Interviewer: The target is the bacterial lineage-specific thermal regulator protein: MAKSPAPALLQGTLDLLILHALQRGSLHGYAIAQTIHLLSDEVLRVEEGSLYPALYRLELDGAIAATWGLSENNRKAKYYELTRHGRRVLAAQHDTWTRLSMAVGRVLANQP

The starting antibody Fv, numbered sequentially along each chain, is: VH: QITLKESGPTLVKPTQTLTLTCTFSGFPNELYAGRQSWIRQPPGKALEWLASIYLNDDKFYNPSLKSRLTVTKDTSKNQVVLTMTNMDPVDTATYYCARIFGAFFDYWGQGTLVTVSS VL: DIQMTQSPSSLSTSVGDRVTITCRASQDVSNRLAWYQQKPGKAPKLLIYDADSLESGVASRFSGSGSGTDFTFTISSLQPEDVATYFCQQAGYIPFTFGQGTKLEIK

Structure prediction before any mutation:
Amino acid sequence: MAKSPAPALLQGTLDLLILHALQRGSLHGYAIAQTIHLLSDEVLRVEEGSLYPALYRLELDGAIAATWGLSENNRKAKYYELTRHGRRVLAAQHDTWTRLSMAVGRVLANQP
Amino acid sequence: QITLKESGPTLVKPTQTLTLTCTFSGFPNELYAGRQSWIRQPPGKALEWLASIYLNDDKFYNPSLKSRLTVTKDTSKNQVVLTMTNMDPVDTATYYCARIFGAFFDYWGQGTLVTVSS
Amino acid sequence: DIQMTQSPSSLSTSVGDRVTITCRASQDVSNRLAWYQQKPGKAPKLLIYDADSLESGVASRFSGSGSGTDFTFTISSLQPEDVATYFCQQAGYIPFTFGQGTKLEIK
Repeated sequence: MAKSPAPALLQGTLDLLILHALQRGSLHGYAIAQTIHLLSDEVLRVEEGSLYPALYRLELDGAIAATWGLSENNRKAKYYELTRHGRRVLAAQHDTWTRLSMAVGRVLANQP
Repeated sequence: QITLKESGPTLVKPTQTLTLTCTFSGFPNELYAGRQSWIRQPPGKALEWLASIYLNDDKFYNPSLKSRLTVTKDTSKNQVVLTMTNMDPVDTATYYCARIFGAFFDYWGQGTLVTVSS
Repeated sequence: DIQMTQSPSSLSTSVGDRVTITCRASQDVSNRLAWYQQKPGKAPKLLIYDADSLESGVASRFSGSGSGTDFTFTISSLQPEDVATYFCQQAGYIPFTFGQGTKLEIK
């Protein structure tokens, strides 16, 4: 299995998945990746090398925000959650993905 | 139209356990509604955050009070419940339920005054 | 825990005046700070989040600024209905902590 696609395209896809994973709670980075993995029926595996740059970018954009706290192991952990802007971005990206997914599906199903 | 309402006893005796219920309604979908916190305000003093609970059942507690606090939710009843053990007169305060979003509290209940006295 | 120190503790001024309230965090909380208004007998109302973002439905005369440890809340032109106590709250670290408040009155 090839690793993640080119950063621009996968970045847009990964951003959507991160925002979706944060809809229901405040999660540290490992938990975000685990959530994506579980929700995709273990098909999608997000590596640290892709995840944390996306988290950094989303935080700079104001789509997610972080709070420092203690994990179950009493270790300092950075917890992320959706901002109000992030919910709007999620809705827009979800809509864009739905249209793109349908369009790609039509191309693949039809004869050239 | 969005409401949060605290309910429970207004008077408890020292060492008793306080149970407060927050009932919420009017949120346009459950993703916005299932993020609740408990915050208290002793008379004439600053607000103090107690606990937060999210839809995915993640819970966060004020570390200074964690051993005394339990927060749970019942999404079918639109309720979040706070339990605080071993009450003491210094715990006398107005207790608020509030929706947490982005680590800030954007919708608040009216609060309920709980007096702890022998 | 992050201690939030507000100043002044109280303020009396006239309708139409510019009001400035400050909040200092005991350590760097980035932009993770909110301002609340609390009128007597009522719950707090969120006005400003993430230091400078205006909450929906809040009048534009309210604003916030700052980052790190020093934050400022401003009312550009005081109105009679702005009589209240104002609090800051940091969200950079758990536990979330609040300032003691600034009581605002009209002369």

Designer: Every structure and outcome here is computed, and none has experimental confirmation.

Interviewer: How would VH Phe101→Asp change the binder's engagement with the target?

Designer: It greatly strengthens predicted engagement. In CDR-H3, phenylalanine rests against target Thr83, Arg84 and Arg87, whereas aspartate forms salt bridges with both arginines. Matching this positive patch apparently outweighs losses elsewhere, including a salt bridge from VH Arg35 to target Glu81. This candidate becomes the running best.

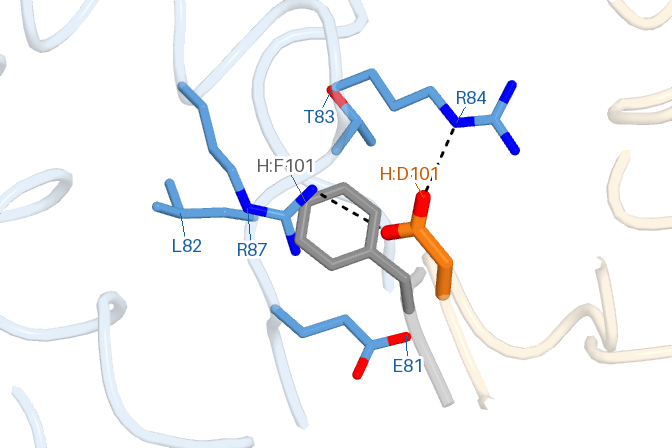
VH Phe101→Asp near target Thr83, Arg84 and Arg87, with the old side chain gray, the new one orange and target residues blue. Dashes in these pictures mark polar contacts in a single prediction; some don't hold up in repeat predictions, and the text doesn't count them.

Interviewer: Should I expect VH Asn56→Leu to leave binding intact, or change it?

Designer: Change it, for the worse, the prediction says. Both residues touch target Arg24 from CDR-H2 and share a backbone hydrogen bond with it, so the contacts don't explain the loss. Asparagine stays.

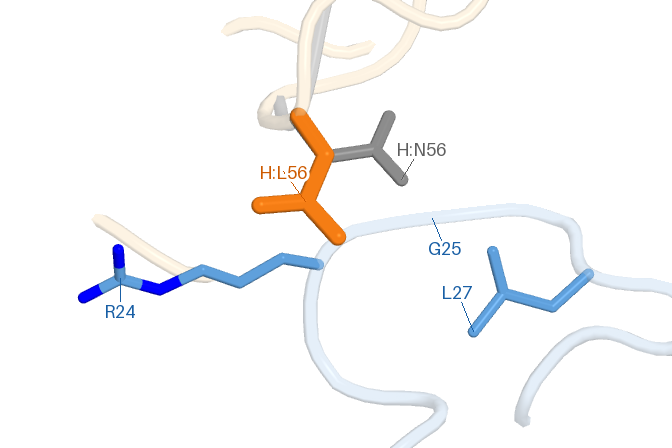
VH Asn56→Leu beside target Arg24, Gly25 and Leu27.

Interviewer: Is the candidate with VH Asn56→Asp and VH Asp101→Phe a stronger binder than the running best?

Designer: No, it is predicted to be far weaker. Its placement on the target is too uncertain to describe contacts. Giving up the salt bridges to target Arg84 and Arg87 is a plausible cause, but the part played by VH Asp56 is unknown. Neither mutation is kept.

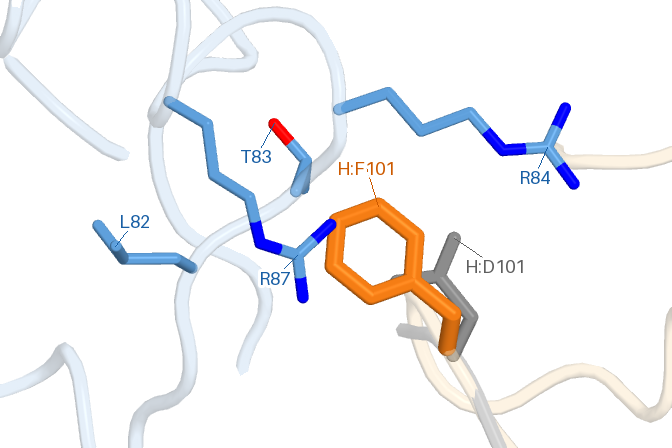
VH Asp101→Phe, overlaid on the earlier design's pose, near target Thr83, Arg84 and Arg87.

Interviewer: Does the VH Phe60→Val candidate bind less well than the running best?

Designer: Yes, much less well in the prediction. The CDR-H2 ring lies against target Ser26 and Tyr79, while valine makes no lasting contact. Hydrogen bonds from VH Tyr54 and Ala103 to target Glu81 also disappear. Valine is probably too short to fill the space, and phenylalanine remains.

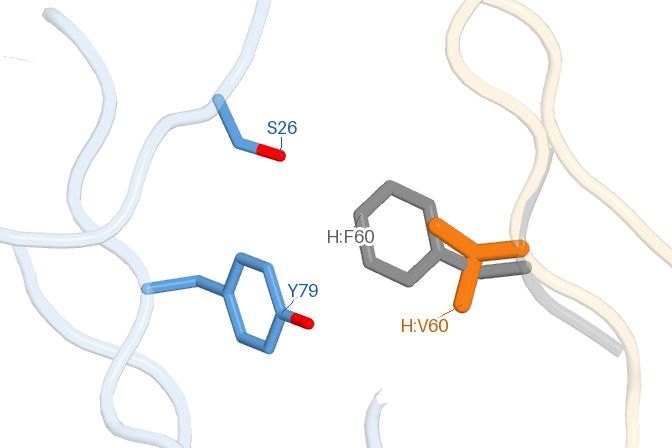
VH Phe60→Val with target Ser26 and Tyr79.

Interviewer: Say VL Phe96→Asn goes into the binder. Gain, loss, or no real change?

Designer: A predicted loss, so it is dropped. This CDR-L3 phenylalanine sits against Thr67 on a target strand, which asparagine only grazes. The smaller, polar side chain likely covers less of the threonine's surface.

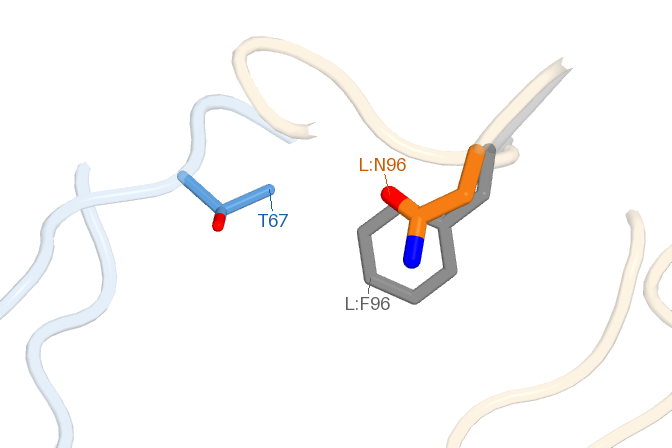
VL Phe96→Asn beside target Thr67.

Interviewer: Is the VH Phe60→Leu candidate likely to gain or lose affinity?

Designer: It is expected to lose a great deal. Like valine, leucine fails to hold the ring's contacts with target Ser26 and Tyr79. Being hydrophobic seems insufficient here without the reach and flat face of phenylalanine, which stays.

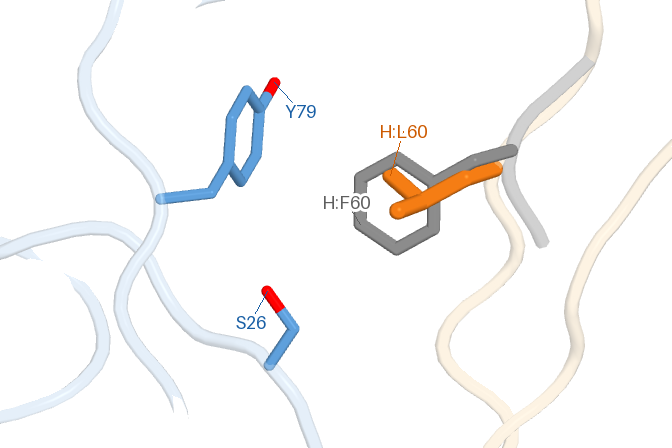
VH Phe60→Leu with target Ser26 and Tyr79.

Interviewer: How would VH Asp58→Thr change engagement?

Designer: It strengthens modelled engagement and is carried forward. Aspartate in this CDR-H2 position only brushes target Ser26 and Leu27. Threonine settles against that serine and hydrogen bonds to its backbone, while VH Asn56 gains contact with target Gly25. A compact side chain offering both a hydroxyl and a methyl group seems to suit this target loop.

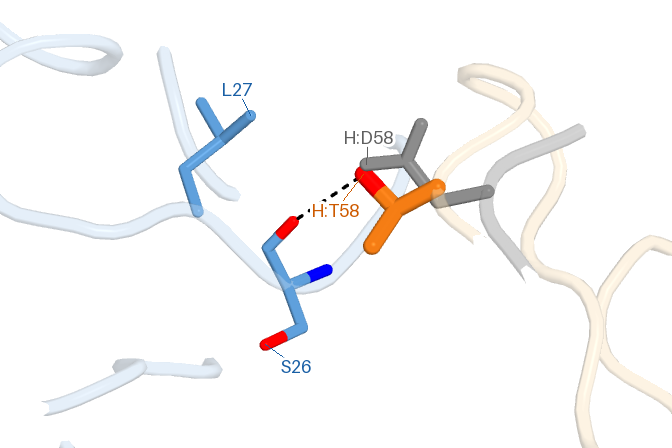
VH Asp58→Thr beside target Ser26 and Leu27.

Interviewer: Should I expect VH Leu55→Lys to leave binding intact, or change it?

Designer: Leave it about intact, as computed. Lysine keeps leucine's contact and backbone hydrogen bond with target Arg24, though it brings like charges together. VH Glu30 loses its salt bridge to that arginine, while VH Asn56 gains a hydrogen bond to the backbone of target Ser26. These shifts may cancel out, and the running best retains leucine.

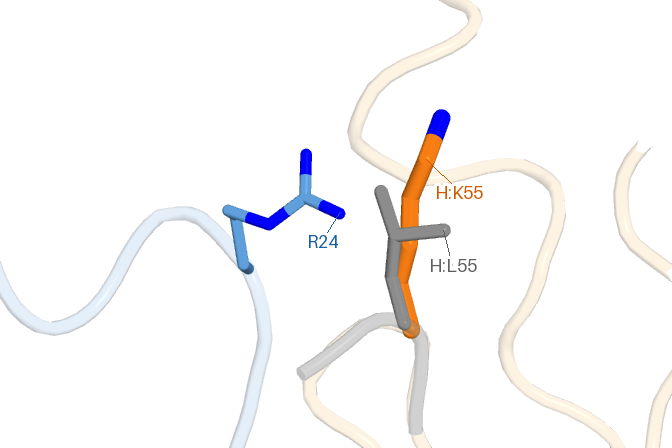
VH Leu55→Lys next to target Arg24.

Interviewer: Do VH Asn56→Tyr and VL Ile94→Trp together make a stronger binder than the running best?

Designer: No, a far weaker one by prediction. Tyrosine still touches target Arg24 but loses asparagine's backbone bond to it and the contact with target Gly25. VH Thr58 also lets go of target Ser26. In CDR-L3, tryptophan preserves contacts with target Thr67 and Trp68 but not Gly69. Either bulky ring could be responsible, and both are set aside.

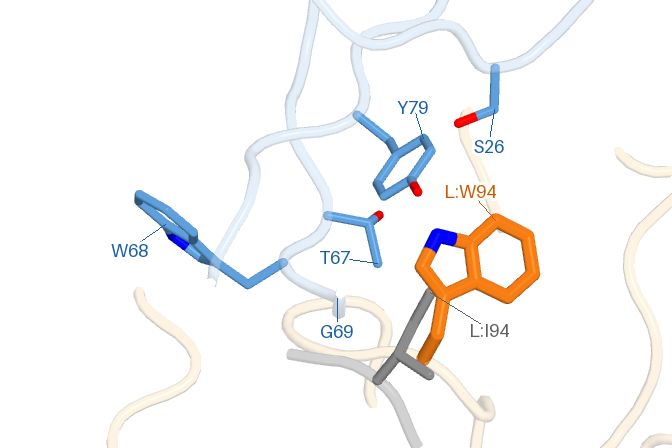
VL Ile94→Trp near target Thr67, Trp68 and Gly69.

Interviewer: Does the VH Gly102→Arg candidate bind less well than the running best?

Designer: No, it is predicted to bind about as well. The backbone hydrogen bond from this CDR-H3 position to target Glu81 survives. Arginine adds contact with target Thr83 but puts positive charge near target Arg84, which may offset any benefit. Glycine stays.

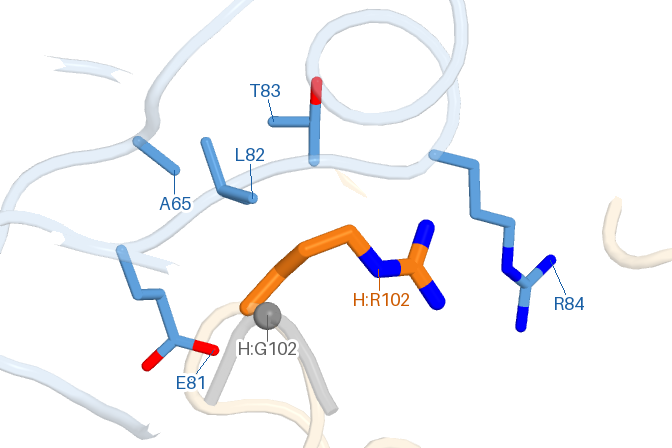
VH Gly102→Arg near target Glu81, Thr83 and Arg84.

Interviewer: Suppose the binder carries VL Tyr49→Leu. Gain, loss, or no real change?

Designer: No real change in computed binding. This framework tyrosine leans on target Arg84, which leucine hardly reaches. The contact appears dispensable, perhaps because salt bridges already hold that arginine. The running best is unchanged.

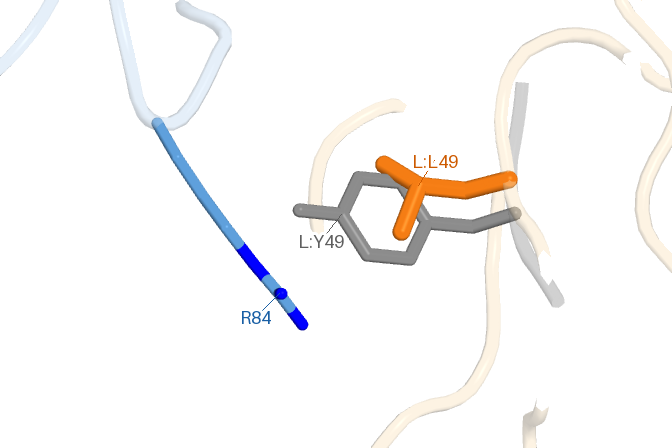
VL Tyr49→Leu beside target Arg84.

Interviewer: Assess whether VH Asn56→Ile is likely to gain or lose affinity.

Designer: It is predicted to lose heavily and is not kept. Isoleucine retains the contacts with target Arg24 and Gly25 and even adds Leu27. However, VH Thr58 loses its hold on target Ser26, and VH Arg35 its hydrogen bond to target Gln23. The branched side chain may unsettle its neighbours' fit.

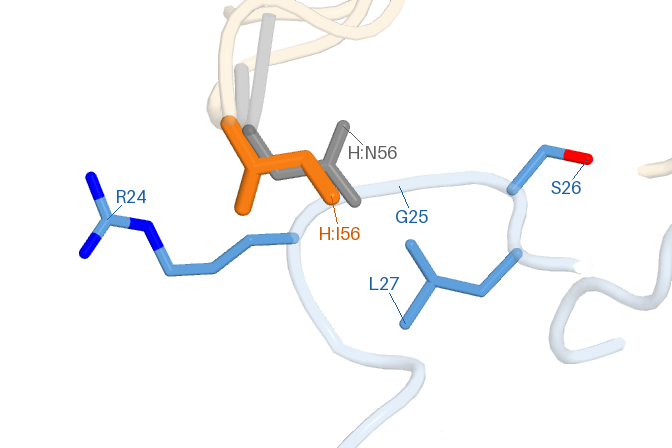
VH Asn56→Ile with target Arg24, Gly25, Ser26 and Leu27.

Interviewer: What would VH Asn56→Ser do to engagement?

Designer: It weakens predicted engagement. Serine keeps the backbone pairing with target Arg24 and adds another hydrogen bond there, but no longer touches target Gly25. Again VH Thr58 parts from target Ser26. A small polar group seems unable to reproduce the fit of asparagine, which remains.

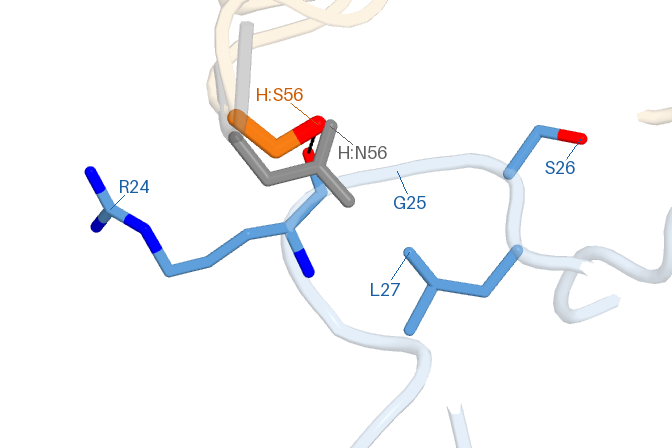
VH Asn56→Ser with target Arg24, Gly25, Ser26 and Leu27.

Interviewer: Would VL Arg32→Val leave binding intact, or change it?

Designer: Change it, for the worse, as modelled. This CDR-L1 arginine lies against target Ala65 and hydrogen bonds to the backbone of target Ala66. Valine merely skims the latter, presumably lacking both the length and a side-chain hydrogen bond donor. Arginine is retained.

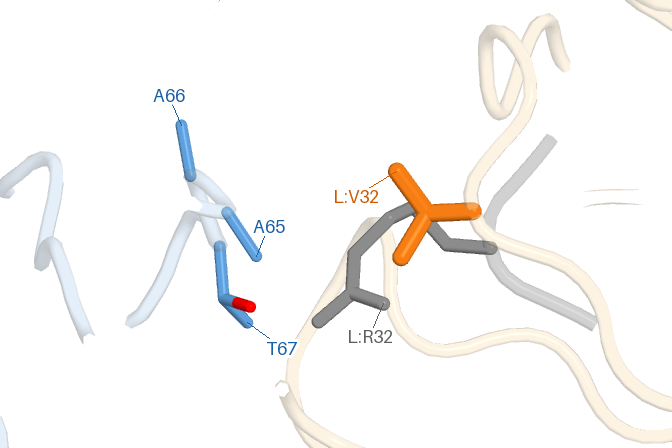
VL Arg32→Val near target Ala65, Ala66 and Thr67.

Interviewer: Is the VH Asn56→Trp candidate a stronger binder than the running best?

Designer: No, its predicted binding is far weaker. Tryptophan touches target Arg24, but the backbone bond and the contact with target Gly25 are gone. VH Glu30 and Leu55 lose their grip on that arginine too, suggesting that the large ring pushes the loops apart. Asparagine stays.

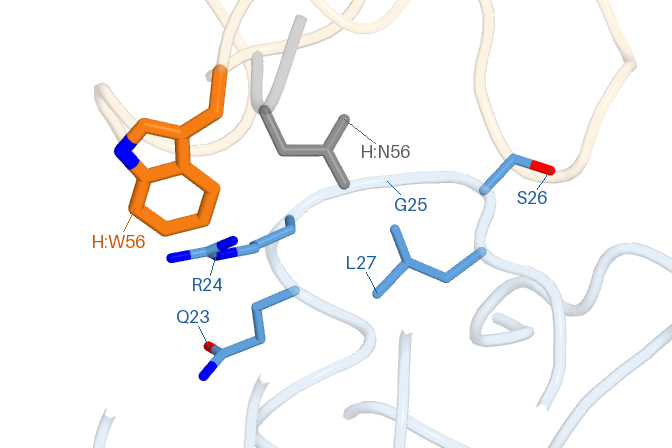
VH Asn56→Trp beside target Gln23 through Leu27.

Interviewer: With VH Tyr32→Glu and VH Ala103→Tyr, does the candidate bind less well than the running best?

Designer: No, it is predicted to bind better. In CDR-H1, glutamate replaces a tyrosine that has no consistent contact in the running best, and forms a salt bridge with target Arg87. In CDR-H3, alanine offers only a backbone hydrogen bond to target Glu81. The new tyrosine nestles against target Ser26, Ala65, Ala66, Thr67 and Glu81, hydrogen bonding to the serine and to the backbones of target Tyr80 and Glu81. Charge pairing and space filling could both help, but their shares cannot be separated. Both mutations are carried forward.

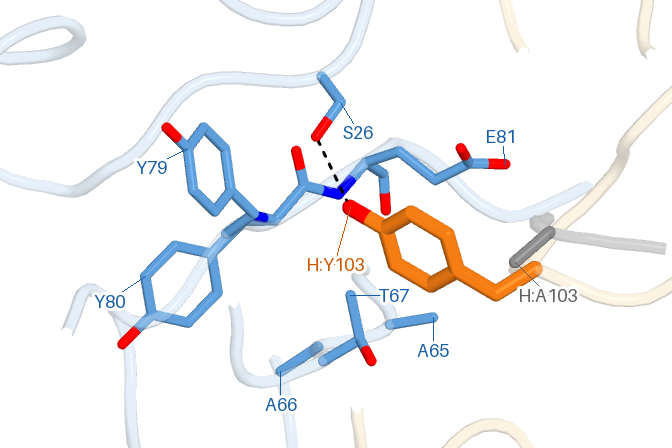
VH Ala103→Tyr among target Ser26, Ala65, Ala66, Thr67, Tyr80 and Glu81.

Interviewer: Say VH Thr58→Trp and VH Phe60→Ile go in together. Gain, loss, or no real change?

Designer: A loss in predicted binding. Tryptophan touches target Ser26 and Tyr79 but gives up threonine's hydrogen bond, while isoleucine loses phenylalanine's contacts with those same residues. The new ring may partly stand in for the old one, though neither mutation is assessed alone. Neither is kept.

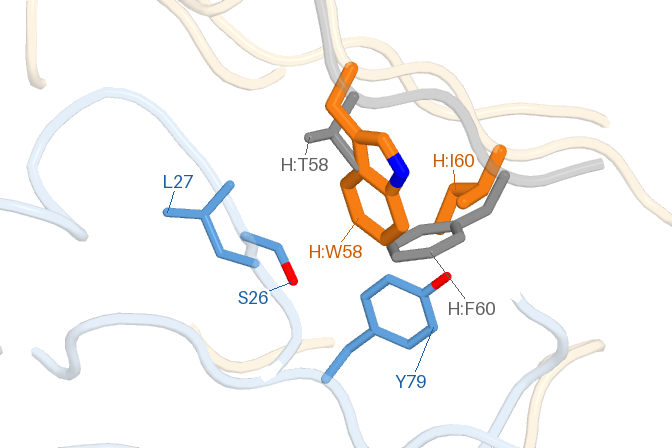
VH Thr58→Trp and VH Phe60→Ile near target Ser26, Leu27 and Tyr79.

Interviewer: Which design is best overall?

Designer: The one with VH Tyr32→Glu, Asp58→Thr, Phe101→Asp and Ala103→Tyr, and VL unchanged. It is predicted to bind far better than the start, and its sequence is: VH: QITLKESGPTLVKPTQTLTLTCTFSGFPNELEAGRQSWIRQPPGKALEWLASIYLNDTKFYNPSLKSRLTVTKDTSKNQVVLTMTNMDPVDTATYYCARIDGYFFDYWGQGTLVTVSS VL: DIQMTQSPSSLSTSVGDRVTITCRASQDVSNRLAWYQQKPGKAPKLLIYDADSLESGVASRFSGSGSGTDFTFTISSLQPEDVATYFCQQAGYIPFTFGQGTKLEIK

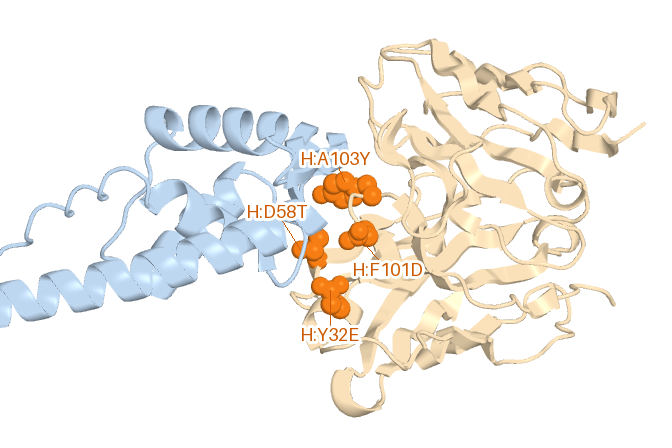
The final complex, with the target pale blue, the binder pale orange and side chains that differ from the start as orange spheres.

Interviewer: What does this target want from a binder?

Designer: The predictions favor acidic side chains facing target Arg84 and Arg87, most clearly aspartate at VH 101. They also favor, as a pair, glutamate at VH 32 and a tyrosine at VH 103 that spans the target's loop and strands.

Along target Arg24 to Ser26, they favor a close fit to the backbone, with asparagine at VH 56 and threonine at VH 58. Phenylalanine is preferred at VH 60, against target Ser26 and Tyr79, and at VL 96, against target Thr67. VL 32 suits a long hydrogen bond donor such as arginine.

VH 55, VH 102 and VL 49 each tolerate the one alternative considered, without gain. The changes to avoid are trading the VH Phe60 ring for an aliphatic side chain and replacing VH Asn56, where even an added contact can come with lost hydrogen bonds nearby and weaker predicted binding.